# Mutating a minibinder against a Paenibacillus PemK/MazF family toxin

The target was a type II toxin-antitoxin system PemK/MazF family toxin from Paenibacillus.

Target sequence: MTNSTRTFKRGSVWIAEIVYRDDVSKSKKRPVVVLMEDNQDEDLLIAPITSSYMRNHWDINLLDWKLAGLVFPSYVRTSKLSSVHYERLKHEIGILTDEDLQAVLNACRSLFL

Starting binder sequence: MTEAEREYLRKYEALERQVDEDPDADPEELVAKAVDIYVDYILELMDPKNREMRRDFLELAERIFAYREEYYRRLGGGIPWLAGQ

Modelled complex:
């Protein structure tokens, strides 16, 4: 369920239904953060959120994971960006603080440096 | 009680039992199970009529987190996948 206007705020955290890379008939629900709405073209740039181990320095620790709607200390995996149709976002559960969002955006920027 | 709520309770109780009864459980498995329950049953957990169910789940999640912290402390290596690897 999206916000009433289909506007997806940058930094909002959602449960998304993500199709498996190896089998498009299977899907799994995952928390994600919205990084960009493509001028209302029905696509969103998102990054996945995980509570499992941090794999590398592109995994950004969320300082306020509770505000993000999560139940464990969690990381945004900024190296796993993807573009998805907005209908894949099922439920908004929270929002990043400005500080966490800026850390995530800085990591995304640095992917290309 | 809805079918989804019954499914949630079965999974919650199984996870709680694992936390209570298996002192050698893999903490990453416990975290993964808790996250799966949370995302799969988010509608049930966020329903105002289920506030005690949500409270119980969050307390179980806190127990799992504390267990994971202690598990890695006992191994003497800290949390092995943090930044700076």
């Amino acid at each position: 369920m999206t916000n009433s206007t289909r506007t997806f705020k940058r930094g909002s955290v959602w449960i998304a239904e993500i199709v498996y890379r190896d089998d498009v008939s299977k899907s799994k629900k995952r928390p994600v953060v919205v990084l960009m709405e493509d001028n209302q073209d029905e696509d969103l740039l998102i990054a996945p959120i995980t509570s499992s181990y941090m794999r590398n320095h592109w995994d950004i620790n969320l300082l306020d994971w509770k505000l993000a709607g999560l139940v464990f200390p969690s990381y945004v995996r900024t190296s796993k960006l993807s573009s998805v149709h907005y209908e894949r976002l099922k439920h908004e559960i929270g929002i990043l603080t400005d500080e966490d969002l800026q850390a995530v955006l800085n990591a995304c920027r640095s992917l290309f440096l | 009680m809805t079918e989804a709520e019954r499914e949630y309770l079965r999974k919650y109780e199984a996870l709680e039992r694992q936390v209570d009864e298996d002192p050698d459980a893999d903490p990453e498995e416990l975290v993964a199970k808790a996250v799966d329950i949370y995302v799969d049953y988010i509608l049930e957990l966020m329903d105002p009529k289920n506030r005690e169910m949500r409270r119980d789940f969050l307390e179980l999640a806190e127990r799992i987190f504390a267990y994971r912290e202690e598990y890695y402390r006992r191994l003497g290596g800290g949390i092995p996948w943090l930044a700076g690897q």

All structures and binding effects described here came from prediction rather than measurement.

## Design 1: V35Y/Q85P

In the starting binder, the first baseline, Val35 on helix 2 packed against target Phe72, while C-terminal Gln85 grazed target Met54, Arg55 and Asn56. V35Y/Q85P yielded a far looser predicted binder and was discarded.

Tyr35 contacted target Pro31, Val71 and Phe72 and hydrogen-bonded to Ser51 and Ser74; Pro85 made no lasting contact. The added contacts did not explain the loss, although the large ring may have crowded the interface.

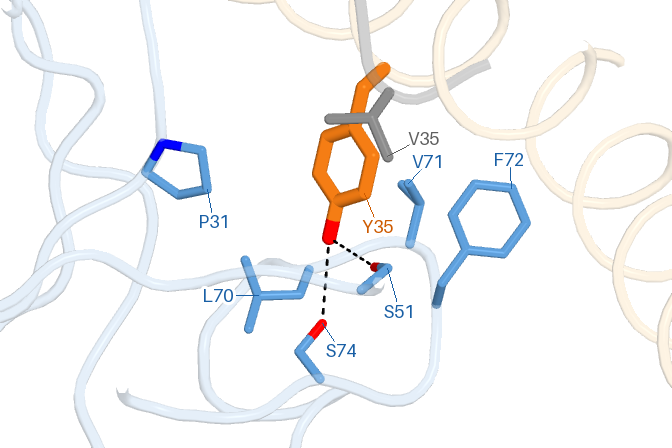
V35Y, with the old side chain gray, the new one orange, and target residues including Pro31, Ser51, Val71, Phe72 and Ser74 blue. Each close-up shows one of several predicted models, with close polar atoms joined by dashes; the text counts only contacts that most of the models share.

## Design 2: E29D/A61P

Binder Glu29 on helix 2 had no stable target partner, whereas Ala61 on helix 3 lay against target Phe72. When evaluated, E29D/A61P was predicted to bind far more weakly than the baseline.

The binder could not be placed reliably. Proline lacks the backbone NH needed for helical hydrogen bonding, so distortion of helix 3 was a likely cause.

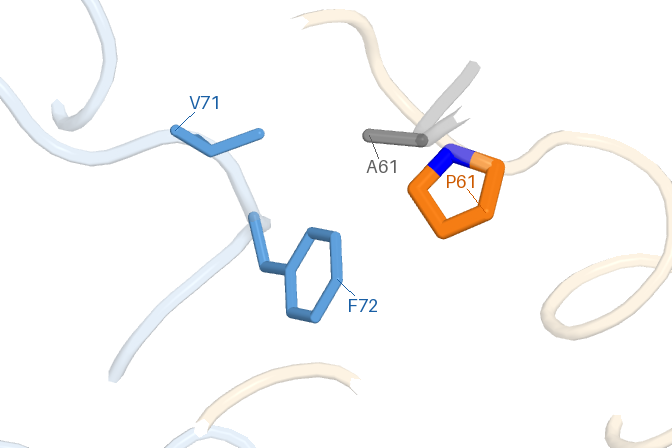
A61P beside target Val71 and Phe72.

## Design 3: L58I/A61I/R68L/W81I

On helix 3, Leu58 brushed target Val71, Ala61 met target Phe72, and Arg68 hydrogen-bonded to the target's Ser51 backbone. Trp81, in the binder's terminal loop, rested on target Tyr53 and Met54. Predicted affinity following the four mutations turned out far lower.

No dependable binding mode emerged. Crowding at position 61 or loss of the arginine's hydrogen bond were plausible causes, but could not be separated.

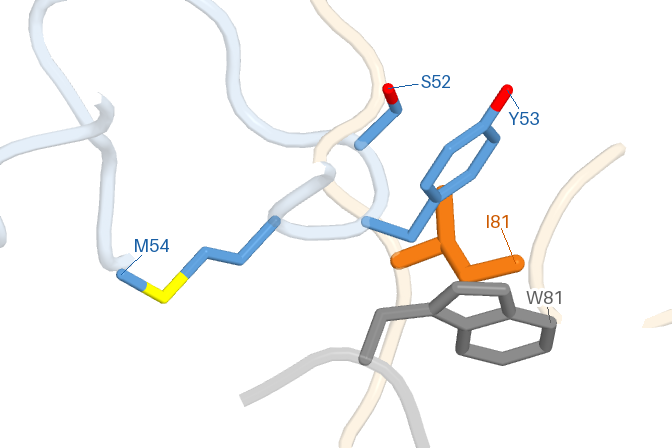
W81I overlaid on the earlier design's pose, with target Ser52, Tyr53 and Met54.

## Design 4: Q18I/I42Y/W81F/L82R

Gln18 on helix 1 made no stable target contact, and Ile42 on helix 2 touched target His91 and Ile93. In the loop, Trp81 lay on target Tyr53 and Met54, and Leu82 grazed target Tyr75. These mutations yielded a far tighter predicted binder, which became the baseline.

Tyr42 kept both partners and added target Ile15, while Arg82 packed against target Tyr53. Phe81 only skimmed the tryptophan's partners, and Ile18 remained unengaged. The tyrosine probably covered the target's partly hydrophobic strand surface more fully, although its contribution was not isolated.

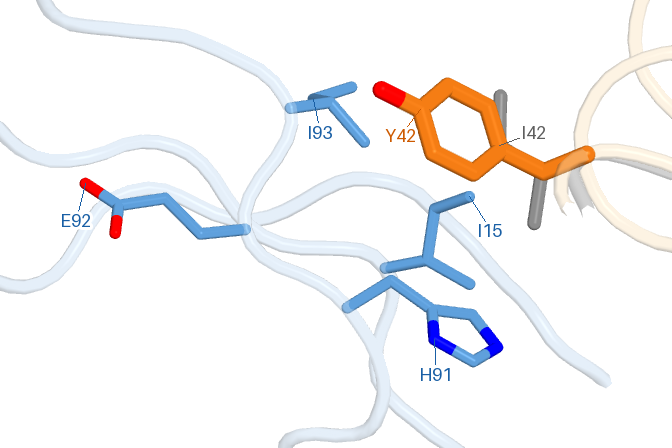
I42Y among target Ile15, His91, Glu92 and Ile93.

## Design 5: L43E/F65Q

Leu43 on helix 2 contacted target His91, and Phe65 on helix 3 contacted target Phe72 and Pro73. On evaluation, L43E/F65Q was predicted to bind more strongly than the baseline, and both mutations were carried forward.

Glu43 and Gln65 retained those partners, while binder Glu28 and Ile79 stopped packing against target Tyr53. The contacts did not account for the gain; polar side chains may simply have suited these sites.

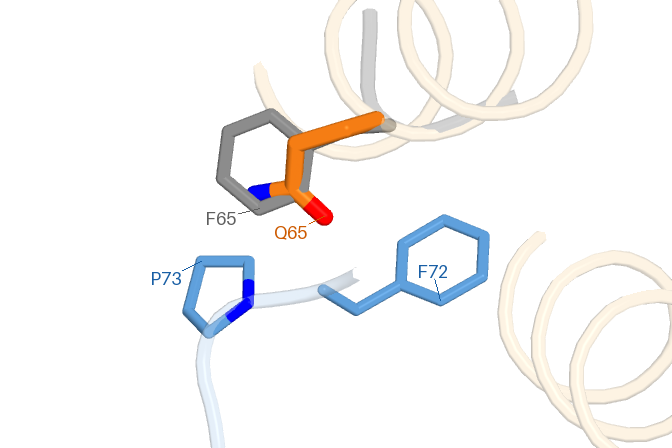
F65Q beside target Phe72 and Pro73.

## Design 6: Y42S/E43A/I64N/F81W

In the new baseline, Tyr42 covered target Ile15, His91 and Ile93. Binder Glu43, Ile64 and Phe81 met target His91, Phe72 and Met54, respectively. Computed affinity after these mutations was lower, and none was kept.

Ser42 only grazed target Ile15 and His91. Ala43 and Asn64 kept their partners, Trp81 met target Tyr53, and binder Val31 lost target Ser51. Removing the tyrosine ring, or placing a polar amide against target Phe72, probably weakened hydrophobic packing.

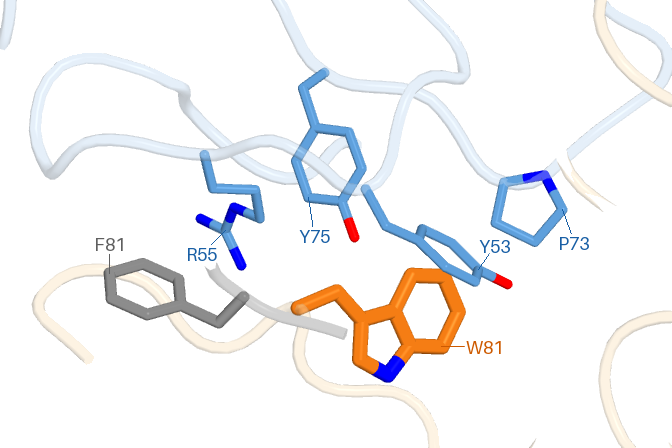
F81W, with the old binder overlaid on the new pose, near target Tyr53, Arg55, Pro73 and Tyr75.

## Design 7: V31I/A34E/D40K/F81L

On helix 2, Val31 touched target Ser51 and Phe72, Ala34 touched the same phenylalanine, and Asp40 brushed target Lys29. Loop residue Phe81 lay on target Met54. The mutations yielded a much looser predicted binder.

No trustworthy complex was obtained. A34E was a likely culprit, since it put a larger, charged group where a methyl had met an aromatic ring. Lys40 might also have repelled target Lys29.

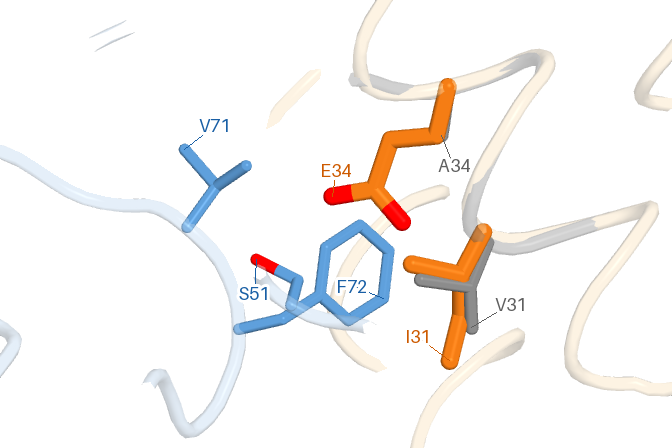
V31I/A34E overlaid on the earlier design's pose, with target Ser51, Val71 and Phe72.

## Design 8: F81L/R82Y

In the binder's loop, Phe81 contacted target Met54, and Arg82 by now only skimmed target Arg55. F81L/R82Y was evaluated and predicted to bind about as strongly as the baseline, which was retained.

Neither new residue held a target contact, although binder Glu28 regained target Tyr53. The original loop contacts apparently contributed little or were easily replaced.

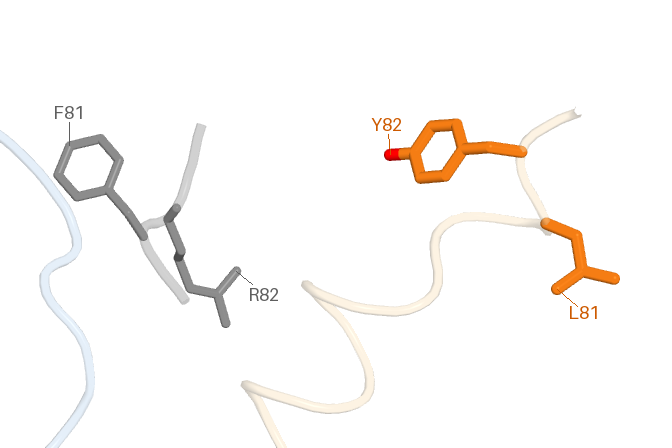
F81L/R82Y, with the old binder overlaid on the new pose and no target residue near enough to draw.

## Design 9: L58M/A61V

On helix 3, Leu58 lightly touched target Val71 and Ala61 packed against target Phe72. Predicted affinity following L58M/A61V was essentially unchanged, and the baseline stood.

Both new side chains packed against target Val71, and Val61 kept Phe72. Binder Phe57 lost Val71, while binder Ile79 gained target Tyr53. The slightly larger valine evidently fitted, but the design seemed to trade one hydrophobic contact for another.

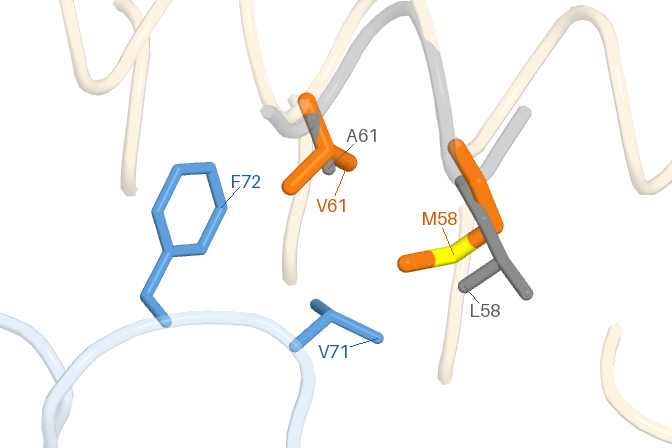
L58M/A61V beside target Val71 and Phe72.

## Design 10: F81H/Q85Y

Loop residue Phe81 rested on target Met54, and Gln85 brushed target Arg55, Asn56 and His57. F81H/Q85Y yielded a binder predicted to be roughly equivalent to the baseline and was not adopted.

Neither replacement engaged the target consistently, and binder Glu28 again picked up target Tyr53. As in design 8, the end of the loop appeared peripheral to binding.

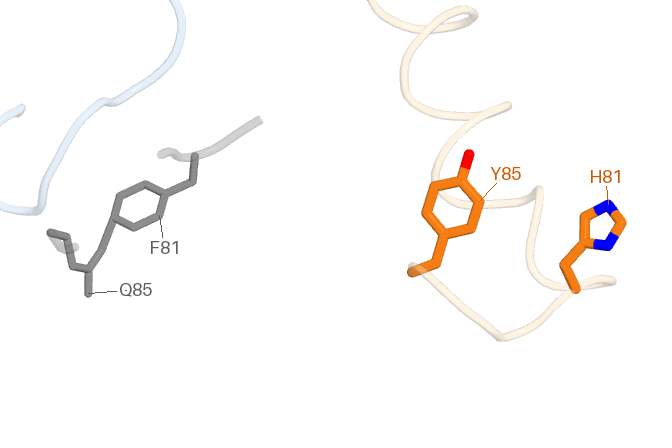
F81H/Q85Y, with the old binder overlaid on the new pose and no target residue near enough to draw.

## Design 11: V35I/D40N

On helix 2, Val35 contacted target Phe72 and Asp40 grazed target Lys29. When evaluated, V35I/D40N was expected to bind about as strongly as the baseline, which stayed in place.

Both contacts persisted. Binder Asp36 lost its salt bridge to target Lys28, and binder Val31 and Phe57 lost target Ser51 and Val71, respectively. Isoleucine probably preserved the important aliphatic packing, and the salt bridge appeared dispensable here.

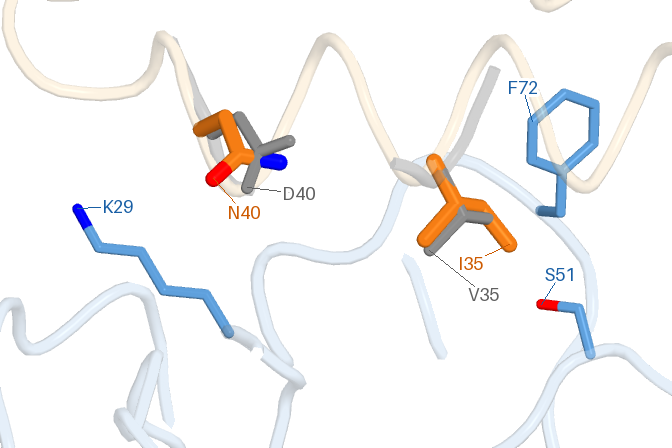
V35I/D40N with target Lys29, Ser51 and Phe72.

## Design 12: Y42S/R68S/P80I/R82I

Binder Tyr42 covered target Ile15, His91 and Ile93, and Arg68 bonded to the target's Ser51 backbone. In the loop, Pro80 met target Tyr53 and Arg82 grazed target Arg55. Modelled affinity after these mutations turned out far lower.

The binder shifted. Ser42 touched and hydrogen-bonded to target His91 alone, and the other new residues had no stable partners. Further contacts with target Lys28, Ser51 and Pro73 disappeared. Serine was probably too short to replace either Tyr42 or Arg68.

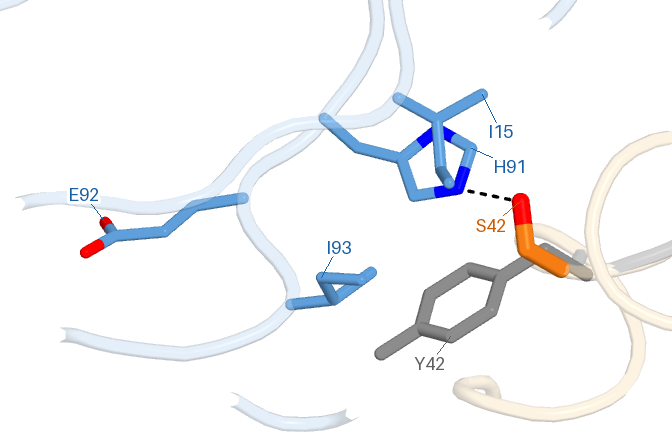
Y42S among target Ile15, His91, Glu92 and Ile93.

## Design 13: V39T/F57K

Val39 on helix 2 sat among target Ile15, Lys29 and Pro31, and Phe57 on helix 3 lay against target Val71. V39T/F57K yielded a looser predicted binder.

Thr39 lost target Pro31 but hydrogen-bonded to the Lys29 backbone, while Lys57 scarcely reached target Val71. Binder Glu28 and Ala61 gained target Tyr53 and Val71, respectively. Both mutations put polar groups on largely nonpolar surfaces, a cost the new contacts probably failed to repay.

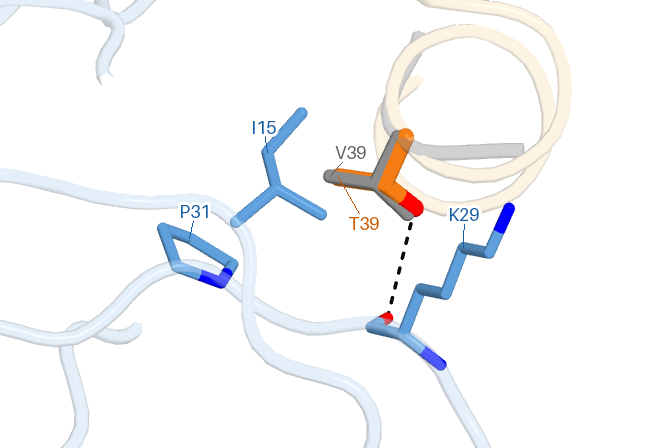
V39T among target Ile15, Lys29 and Pro31.

## Design 14: Y38F/Y67R/P80R/Q85R

Tyr38 on helix 2 packed against target Val71 and hydrogen-bonded to the Gly69 backbone; Tyr67 on helix 3 had no stable partner. Binder Pro80 touched target Tyr53, and Gln85 skimmed target Arg55 through His57. On evaluation, this design was predicted to bind about as strongly as the baseline and was not kept.

Phe38 retained target Val71 without the hydrogen bond, and none of the new arginines engaged the target. The ring at position 38 therefore seemed sufficient without its hydroxyl.

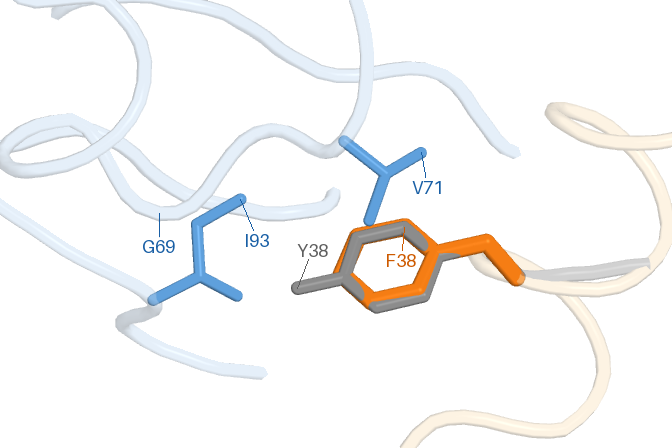
Y38F with target Gly69, Val71 and Ile93.

## Design 15: E28K/V31L/E43G/F81Q

On helix 2, Glu28 brushed target Ser52 and Tyr53, Val31 met target Ser51 and Phe72, and Glu43 met target His91. Loop residue Phe81 touched target Met54. Predicted affinity following these mutations was lower.

Leu31 kept both partners, Gly43 hardly reached target His91, and Lys28 and Gln81 made no lasting contacts. Since position 81 had tolerated losing its contact before, glycine was a likelier cause, as it removed packing and tends to destabilize helices.

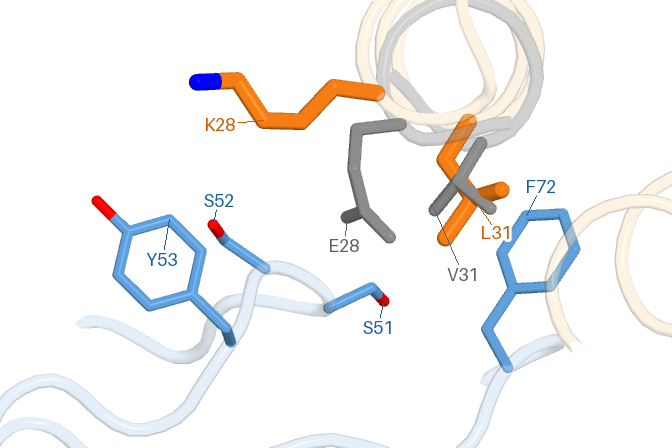
E28K/V31L with target Ser51, Ser52, Tyr53 and Phe72.

## Design 16: D40P/E43I/R68W/Q85R

Binder Asp40 grazed target Lys29, Glu43 contacted target His91, Arg68 bonded to the target's Ser51 backbone, and Gln85 brushed target Arg55 through His57. Mutating all four yielded a far looser predicted binder.

The binder moved on the target. Pro40 and Ile43 kept their predecessors' contacts, while Trp68 and Arg85 held none. A proline within helix 2 and the missing hydrogen bond could each have contributed.

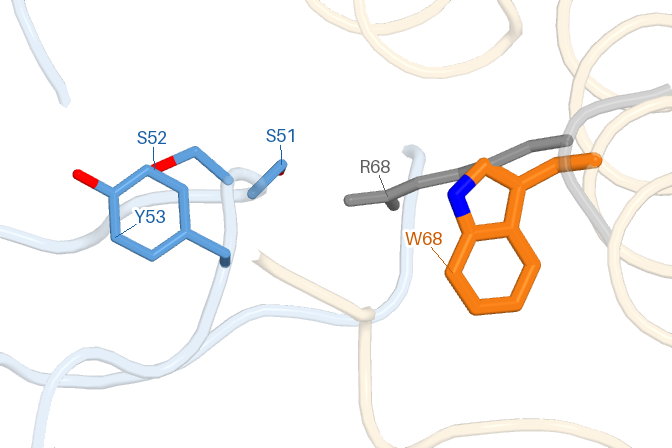
R68W near target Ser51, Ser52 and Tyr53.

## Design 17: V39W/I64M/R68Q/R82I

Binder Val39 contacted target Ile15, Lys29 and Pro31, and Ile64 met target Phe72. Arg68 bonded to the target's Ser51 backbone, and Arg82 skimmed target Arg55. When evaluated, this design was predicted to bind far more weakly than the baseline.

In a shifted pose, Trp39 touched target Ile15, Pro31, Leu70 and Ile93. Met64 kept its partner, but Gln68 and Ile82 had none. Binder Asp36 left target Lys28 and joined Asp40 in salt bridges to target Arg30, while binder Tyr38 lost its hydrogen bond and Tyr42 lost target Ile15. Tryptophan may have displaced helix 2, and glutamine probably lacked arginine's reach.

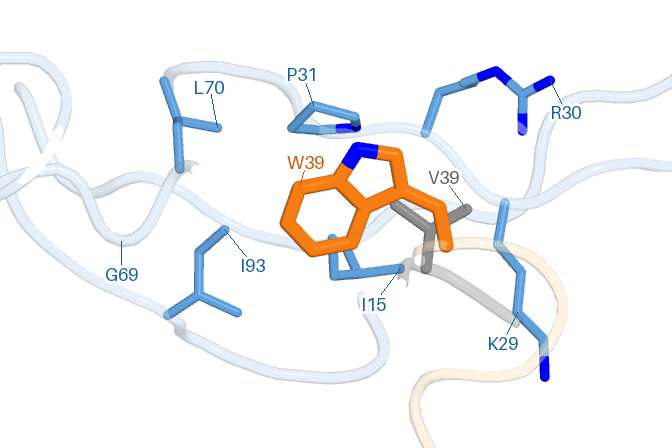
V39W with target residues including Ile15, Lys29, Arg30, Pro31, Leu70 and Ile93.

## Design 18: A61V/F81W

Binder Ala61 rested against target Phe72, and Phe81 against target Met54. Computed affinity following A61V/F81W turned out about the same, so the baseline was retained.

Val61 again added target Val71 as binder Phe57 lost it. Trp81 contacted target Arg55, Asn56 and His57 and hydrogen-bonded to the Asn56 backbone, while binder Glu28 and Ile79 engaged target Tyr53. These additions brought no evident benefit, perhaps because ordering a flexible loop offset them.

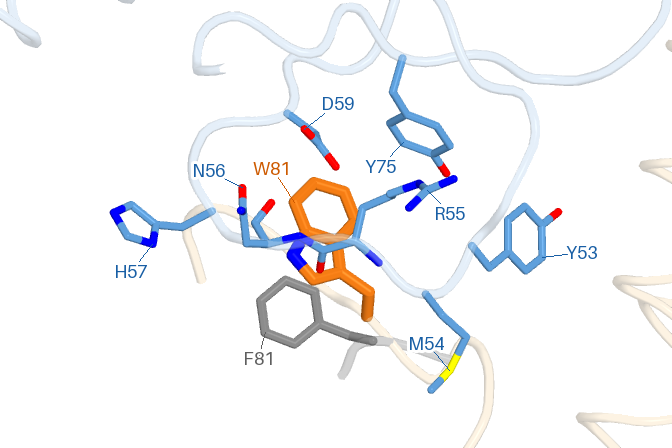
F81W with target residues including Tyr53, Met54, Arg55, Asn56 and His57.

## The final binder and what the target favored

Design 5 was the best overall. It carried Q18I/I42Y/L43E/F65Q/W81F/L82R, had a confidently modelled interface, and was predicted to bind far more tightly than the starting binder.

Final sequence: MTEAEREYLRKYEALERIVDEDPDADPEELVAKAVDIYVDYYEELMDPKNREMRRDFLELAERIQAYREEYYRRLGGGIPFRAGQ

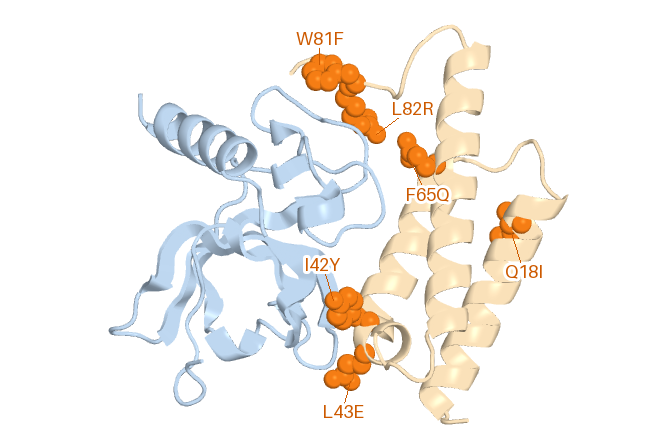
The final complex, with the target pale blue, the binder pale orange, and side chains differing from the start as orange spheres.

The predictions favored compact nonpolar side chains around target Phe72, supplied by binder Val31, Ala34, Val35, Ala61 and Ile64, with room for Ile35 or Val61. Binder Tyr38 and Phe57 provided aromatic packing against target Val71. On the target's strands, the preferred designs had a small hydrophobic residue at binder position 39 and a tyrosine at 42 spanning target Ile15, His91 and Ile93. Binder Glu43 and Gln65 were favored as a pair. Arg68, which reached the target's Ser51 backbone, appeared worth preserving: every design replacing it had far lower predicted affinity, although it was never mutated alone.

The predictions disfavored designs with proline or glycine in the interface helices, large aromatics at 35 or 39, serine at 42, or polar replacements at 34, 39, 57 or 64, all inferred from combined mutations. The binder's terminal loop tolerated varied side chains, and extra contacts there did not by themselves raise predicted affinity.